Side-chain swaps in a minibinder against a DUF2087 protein

A tryptophan sits on a strand of our target, a DUF2087 domain-containing protein from Promicromonosporaceae. The site it belongs to also takes in several loops and a stretch of helix. Facing that site is a 64-residue minibinder with three helices.

Here is the target: MTGQQSSGDPRRFLDEGRLRRSPRRWRDKQAVTRYLATLAMPHLLEPLTERELTDRLADLADDPVGLRRAMVDLGLVSRTRDGAEYWRTERTEHDETSDAAATAQRVLGEDR

And here is the starting binder: SPLEESIATLASIYKEFGSPEIVKEAFLIIIKRQRKAYGRQGKMEEFYDFRENLFKALRRLLAQ

This is the structural model for those sequences.
């Protein structure tokens, strides 16, 4: 009855903490990108410049520009139209649980 | 307007709870709902303007 949820550890795609190549399968690419976005941008909605974000991604990936693009394409990260600022706009499974999220959900209600 | 209503909602939540974290979570919920609403109308360019302006308003509300 009890299942293990071990099949999706994105760290298996990393070589000593670095993404050398984007995974071929979309599901794997999505999983590793979600993980790396959370590591690079641990605080939701904290704006970074393009340079600041790319510098952080350079510690995590051989192709930091490609990773940044993937984060935006997947909707994990938003940016201004002029590209001046980037921020993580989507919670992932790698974020800590939050009483604040539950409170906000309760206050705003379901589609009301 | 949806932008003015959303700003007022965030301000009201901040006044009630005094918590930047709760206000930030409320922002995320509003963005998700508005994306669906604008998307149903085919108005994604308007949504991107809404998102950027609401984010600016959030930052002003939370002021550093």

Every structure and outcome we discuss is a model's prediction, and none has been checked by experiment. Each candidate is made from the best design so far, which we call the reference, and is compared with it. Swaps are always in the binder.

We begin with Phe55Ser, which gives a loss of predicted affinity. Phe55, on the binder's third helix, rests against the target's Leu45 and that tryptophan, Trp87. Serine still touches Trp87 and hydrogen-bonds to it, but lets go of Leu45. Although binder Arg59 now leans on target Pro47 and Trp87, the lost nonpolar bulk probably costs more than these contacts return. We keep phenylalanine.

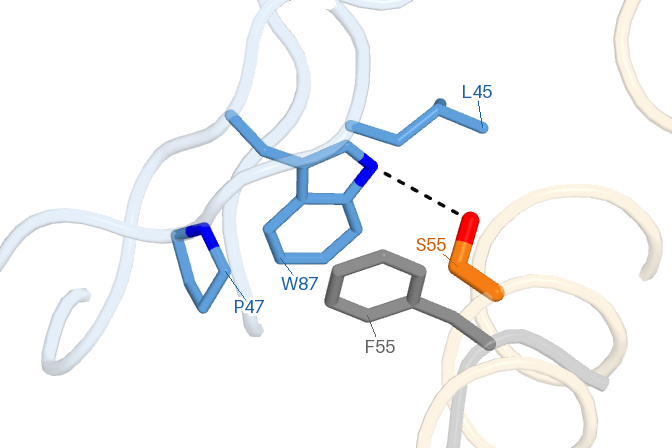
Phe55Ser is shown with the old side chain in gray, the new one in orange, and target Leu45, Pro47 and Trp87 in blue. Only one of the repeated predictions is pictured each time, with dashes for its possible hydrogen bonds; the description keeps to bonds found in a majority of the models.

Carrying Glu45Asp, the modelled complex appears as stable as the reference. This third-helix glutamate only grazes target Arg81, and the shorter aspartate finds no lasting partner. There seems to be little at stake here, and the starting design stays.

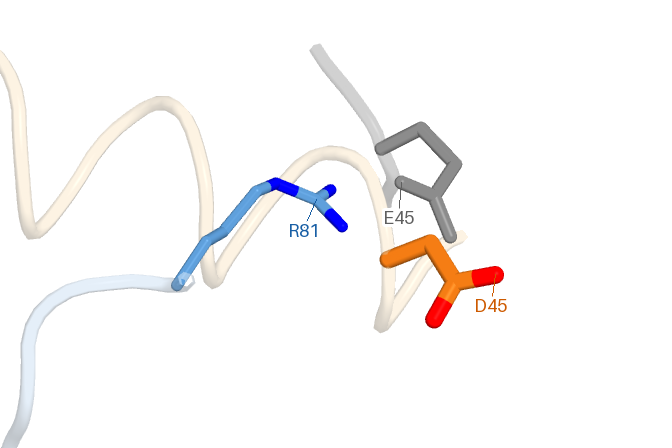
Glu45Asp is shown beside target Arg81.

With Arg51Lys in place, predicted binding stays level. On the third helix, arginine hydrogen-bonds to target Ser78, and lysine does the same while also lying against it. One long, positive side chain apparently stands in for another, and we keep arginine.

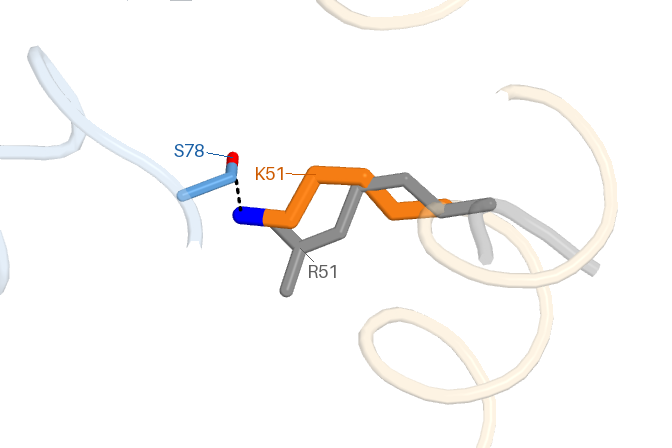
Arg51Lys is shown beside target Ser78.

The Tyr48Val candidate brings a gain in predicted affinity. The tyrosine, also on the third helix, hardly meets target Arg81, whereas valine settles against it, and binder Glu52 gains a hydrogen bond to that arginine's backbone. A smaller side chain may let the helix sit closer to this loop. This becomes our reference.

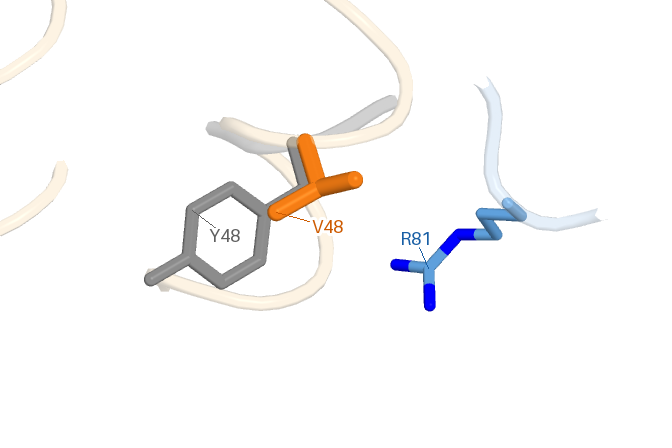
Tyr48Val is shown with target Arg81.

Carrying Glu25Ala and Glu45Asp together, the complex is predicted to be more stable than the reference. On the second helix, Ala25 gives up a salt bridge to target Arg91 but stays against Ala100 and Ala101, a surface suited to a small nonpolar group. Binder Ile22 loses touch with target Ala104. In the Val48 reference, Glu45 already has a salt bridge and a backbone hydrogen bond to target Arg81, and aspartate preserves both. These contacts do not explain the gain, and neither swap is tested alone in this background. Both go forward.

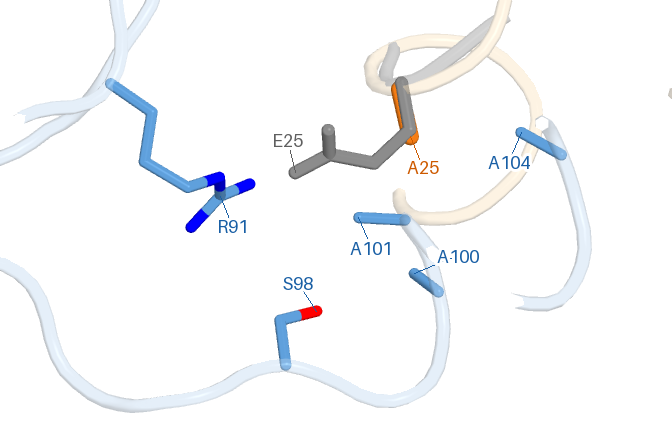
Glu25Ala is shown with target Arg91, Ser98, Ala100, Ala101 and Ala104.

With Arg59Asp in place, predicted binding falls sharply. Arg59, late in the third helix, forms a salt bridge with target Glu85. Aspartate holds on to nothing, and the bridge from binder Asp45 to target Arg81 disappears too. Placing a negative charge near Glu85 plausibly turns attraction into repulsion. Arginine stays.

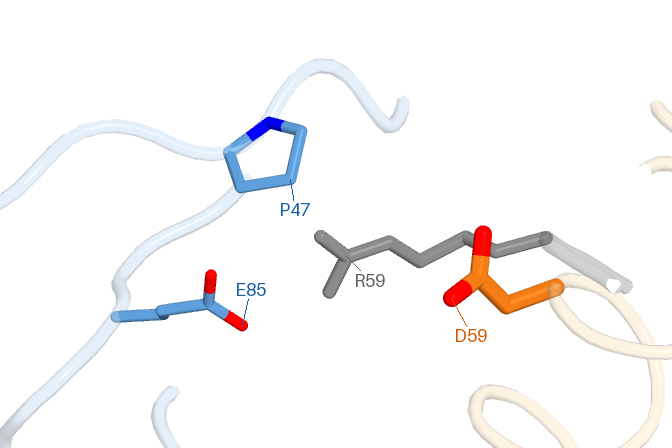
Arg59Asp is shown with target Pro47 and Glu85.

The Asp45Gln candidate shows a large loss of predicted affinity. Neutral glutamine merely brushes target Arg81, without aspartate's salt bridge or backbone hydrogen bond, and binder Val48 comes away from Arg81 as well. The acid now seems to help secure this whole patch, and we retain it.

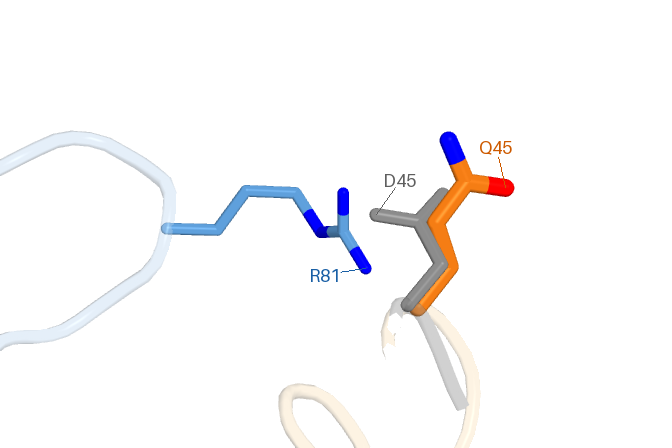
Asp45Gln is shown beside target Arg81.

Carrying Arg51Asp, the modelled complex appears more stable than the reference. Aspartate keeps the hydrogen bond to target Ser78, though not arginine's snug fit against it. Meanwhile, binder Leu28 reaches target Arg91, binder Lys32 forms a salt bridge with target Glu90, and binder Arg35 meets target Gly75. Removing a long, positive side chain may let the second helix seat better. This is the new reference.

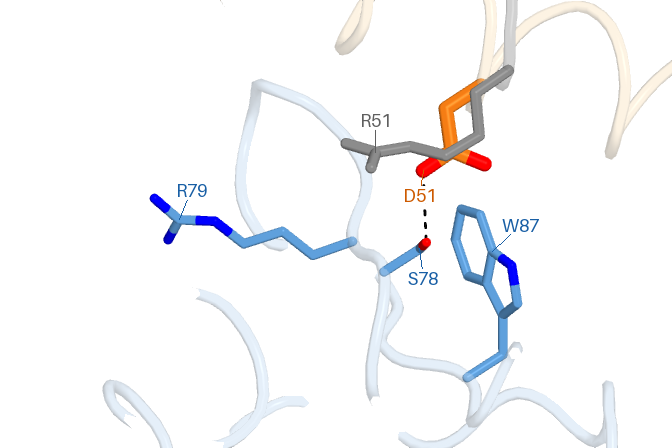
Arg51Asp is shown with target Ser78, Arg79 and Trp87.

With Thr9Lys and Phe27Arg in place, predicted binding drops steeply. On the first helix, lysine lies against target Leu108, which threonine only skimmed. On the second, arginine keeps phenylalanine's contact with target Leu45 and adds a hydrogen bond to Thr89. Contacts are gained elsewhere too, so they do not account for the drop. Putting charges beside leucines may be costly, but we cannot assign that to either swap. Neither is kept.

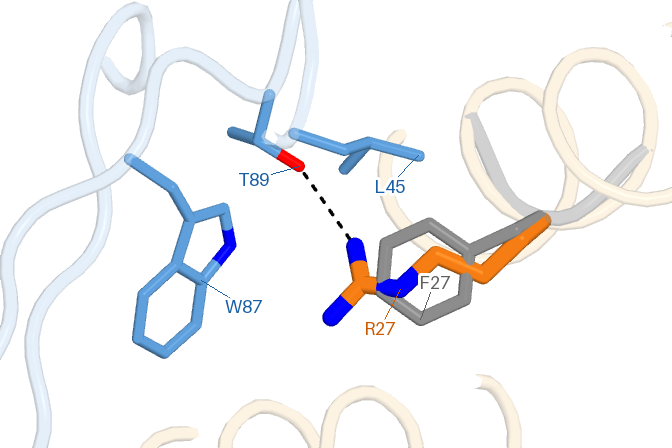
Phe27Arg is shown with target Leu45, Trp87 and Thr89.

The Lys24Met candidate matches the reference in predicted affinity. Both side chains reach from the second helix to target Leu45, suggesting that this contact uses lysine's hydrocarbon stem more than its charge. The reference stands.

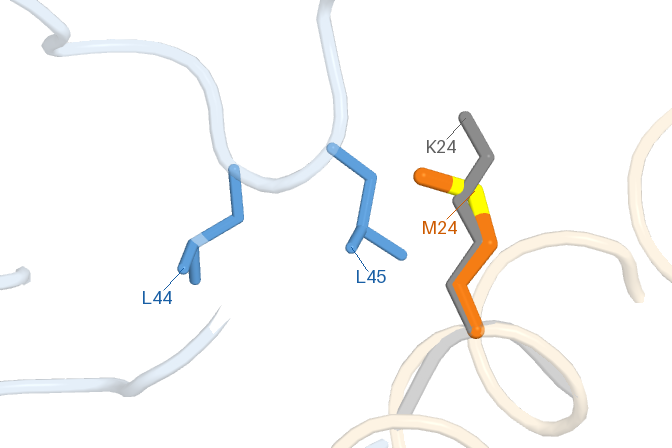
Lys24Met is shown with target Leu44 and Leu45.

Carrying Lys24Trp and Phe55Ser, the complex is predicted to be far less stable than the reference. Beforehand, both positions touch target Leu45, and Phe55 also meets Pro47 and Trp87. Afterward, the binder cannot be placed reliably, so we have no new contacts to read. Serine was unfavorable alone in the starting design, but tryptophan's share is unknown. We drop both.

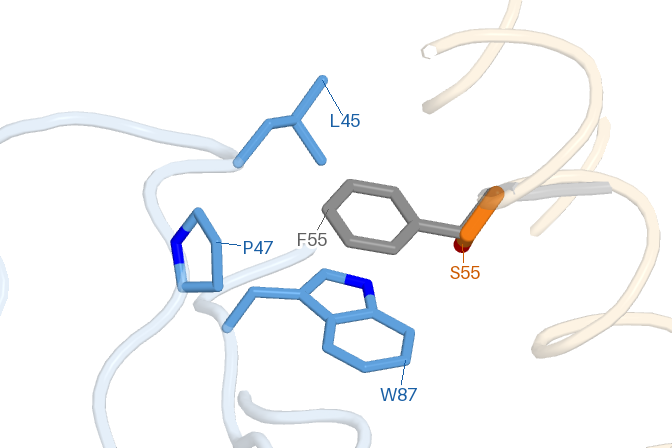
Phe55Ser is shown with target Leu45, Pro47 and Trp87, the candidate being laid onto the reference's pose.

With Asp51Asn in place, predicted binding holds steady. Asparagine preserves the hydrogen bond to target Ser78, and binder Arg35 gains one to the backbone of target Asp73. The earlier improvement at position 51 therefore probably owes more to shedding length or positive charge than to adding negative charge. We stay with aspartate.

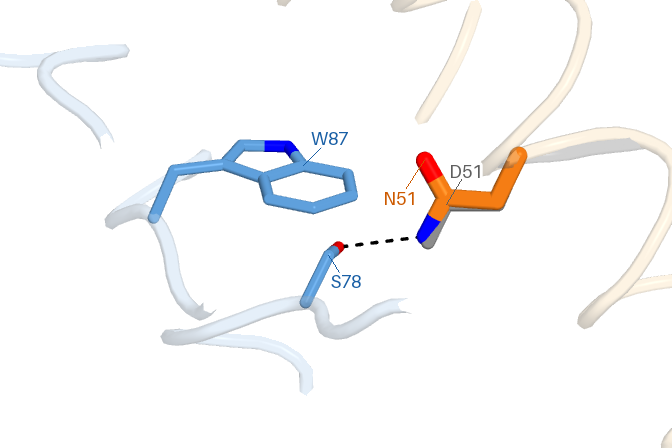
Asp51Asn is shown with target Ser78 and Trp87.

The Phe55Ile candidate leaves predicted affinity about where it was. Isoleucine stays against target Trp87 but loses Leu45 and Pro47, while the contacts gained elsewhere include binder Ile13 with target Leu108. Set beside serine, this suggests that nonpolar bulk matters here more than an aromatic ring. Phenylalanine remains.

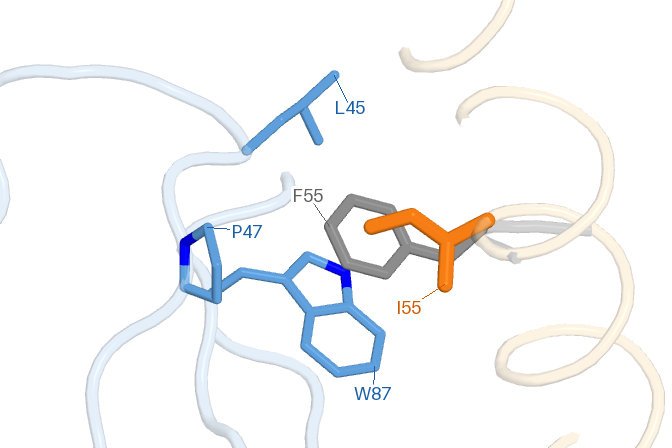
Phe55Ile is shown with target Leu45, Pro47 and Trp87.

Carrying Glu52Ser, the modelled complex looks about as stable as the reference. The third-helix glutamate lies against target Thr80 and hydrogen-bonds to the backbone of Arg81, while serine only grazes Thr80 and Trp87. Those glutamate contacts apparently add little on balance. The swap is not carried forward.

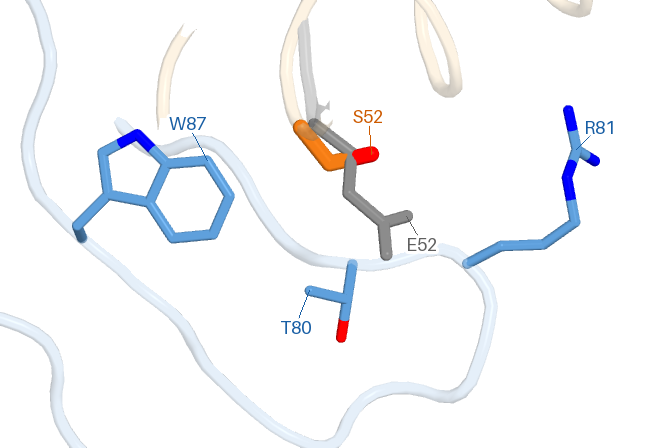
Glu52Ser is shown with target Thr80, Arg81 and Trp87.

With Lys24Arg in place, predicted binding is essentially unchanged. Arginine rests on target Leu45 as lysine and methionine do, again suggesting that a long, flexible stem is enough. New contacts from binder Ile13 and Arg35 bring no evident benefit, and lysine stays.

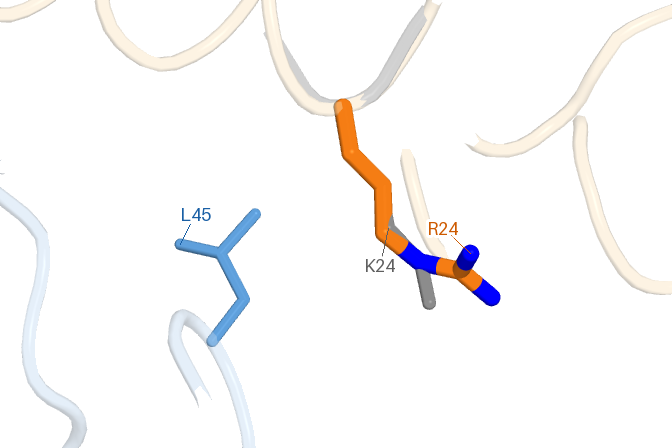
Lys24Arg is shown beside target Leu45.

The candidate pairing Phe27His with Lys32His comes out even in predicted affinity. His27 still lies against target Leu45, and His32 replaces the salt bridge to target Glu90 with a hydrogen bond. Each second-helix position keeps its partner, which may be why the pair is tolerated. We adopt neither.

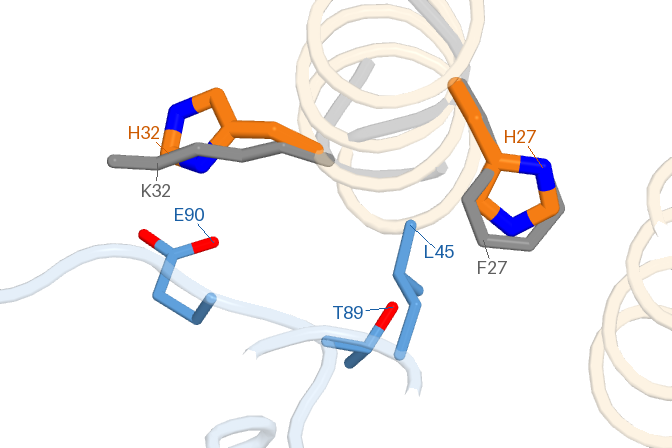
Phe27His and Lys32His are shown with target Leu45, Thr89 and Glu90.

Carrying Ile30Thr and Leu58Pro, the modelled complex appears much less stable than the reference. On the second helix, position 30 only skims target Leu108 either way. On the third, proline loses leucine's faint touch on target Leu45. Such small changes hardly explain the result. Proline can disrupt a helix and threonine could weaken the binder's core, so the fold may suffer from either. Both are set aside.

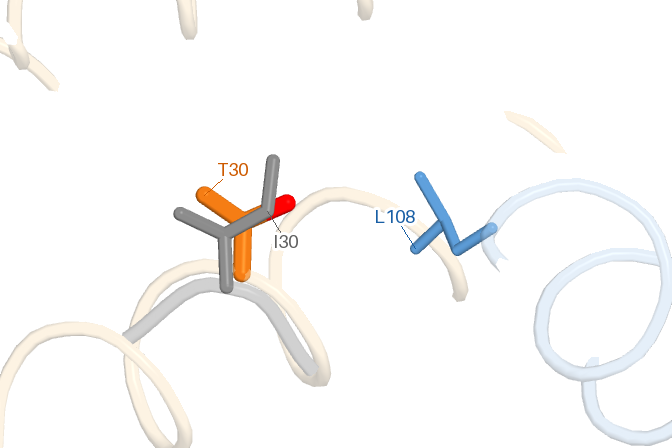
Ile30Thr is shown beside target Leu108.

With Phe27Leu and Arg59Thr in place, predicted binding stays level. Leucine maintains the contact with target Leu45, while threonine gives up the salt bridge to target Glu85 and finds no replacement. Unless leucine is compensating, that bridge is dispensable, and the trouble with Asp59 more likely lay in its negative charge. The reference is unchanged.

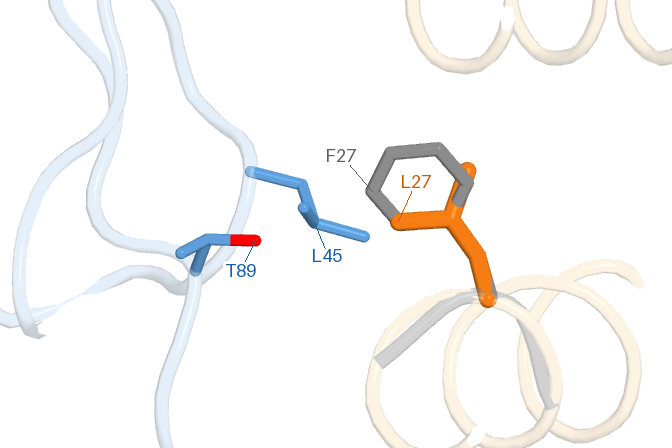
Phe27Leu is shown with target Leu45 and Thr89.

Our best design, then, is the reference established by Arg51Asp, which also carries Glu25Ala, Glu45Asp and Tyr48Val. It is predicted to bind far better than the start, and its interface is modelled with confidence.

Here is its sequence: SPLEESIATLASIYKEFGSPEIVKAAFLIIIKRQRKAYGRQGKMDEFVDFDENLFKALRRLLAQ

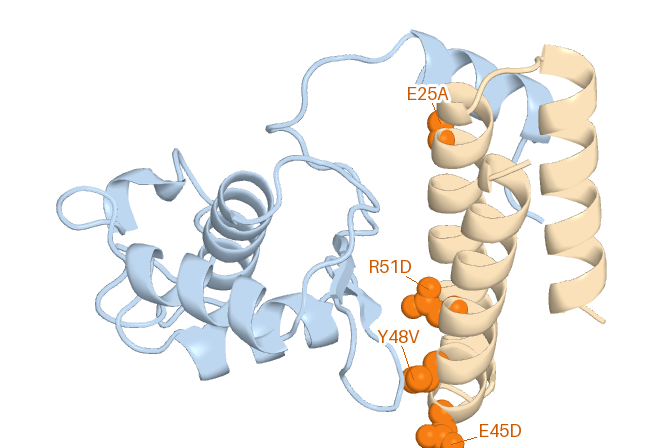
The whole final complex is shown with the target in pale blue, the binder in pale orange, and the side chains that differ from the start as orange spheres.

So what does this target want from a binder? The predictions favor a nonpolar face against its helix from Ala100 to Leu108, supplied by binder Ile13, Phe17, Ile22, Ala25 and Ile29. Of these, only position 25 was varied, and only in a pair. Around target Leu45, binder Leu28 is joined by a long, flexible side chain at 24 and by phenylalanine at 27, where histidine and leucine are tolerated in paired swaps. Against target Trp87, binder position 55 does best with a sizeable hydrophobic residue, either phenylalanine or isoleucine.

On the polar side, the predictions favor surrounding target Arg81 with an acid at binder position 45 and a compact valine at 48, alongside the salt bridge from the unvaried Asp49. Facing target Ser78, they prefer a short hydrogen-bonding residue at 51, aspartate or asparagine. Binder positions 32 and 52 seem more forgiving.

They argue against serine at binder position 55, glutamine at 45, and aspartate at 59 opposite target Glu85. With less certainty about which swap is responsible, they also disfavor lysine at 9 with arginine at 27, both beside target leucines, and threonine at 30 with a proline inside the third helix.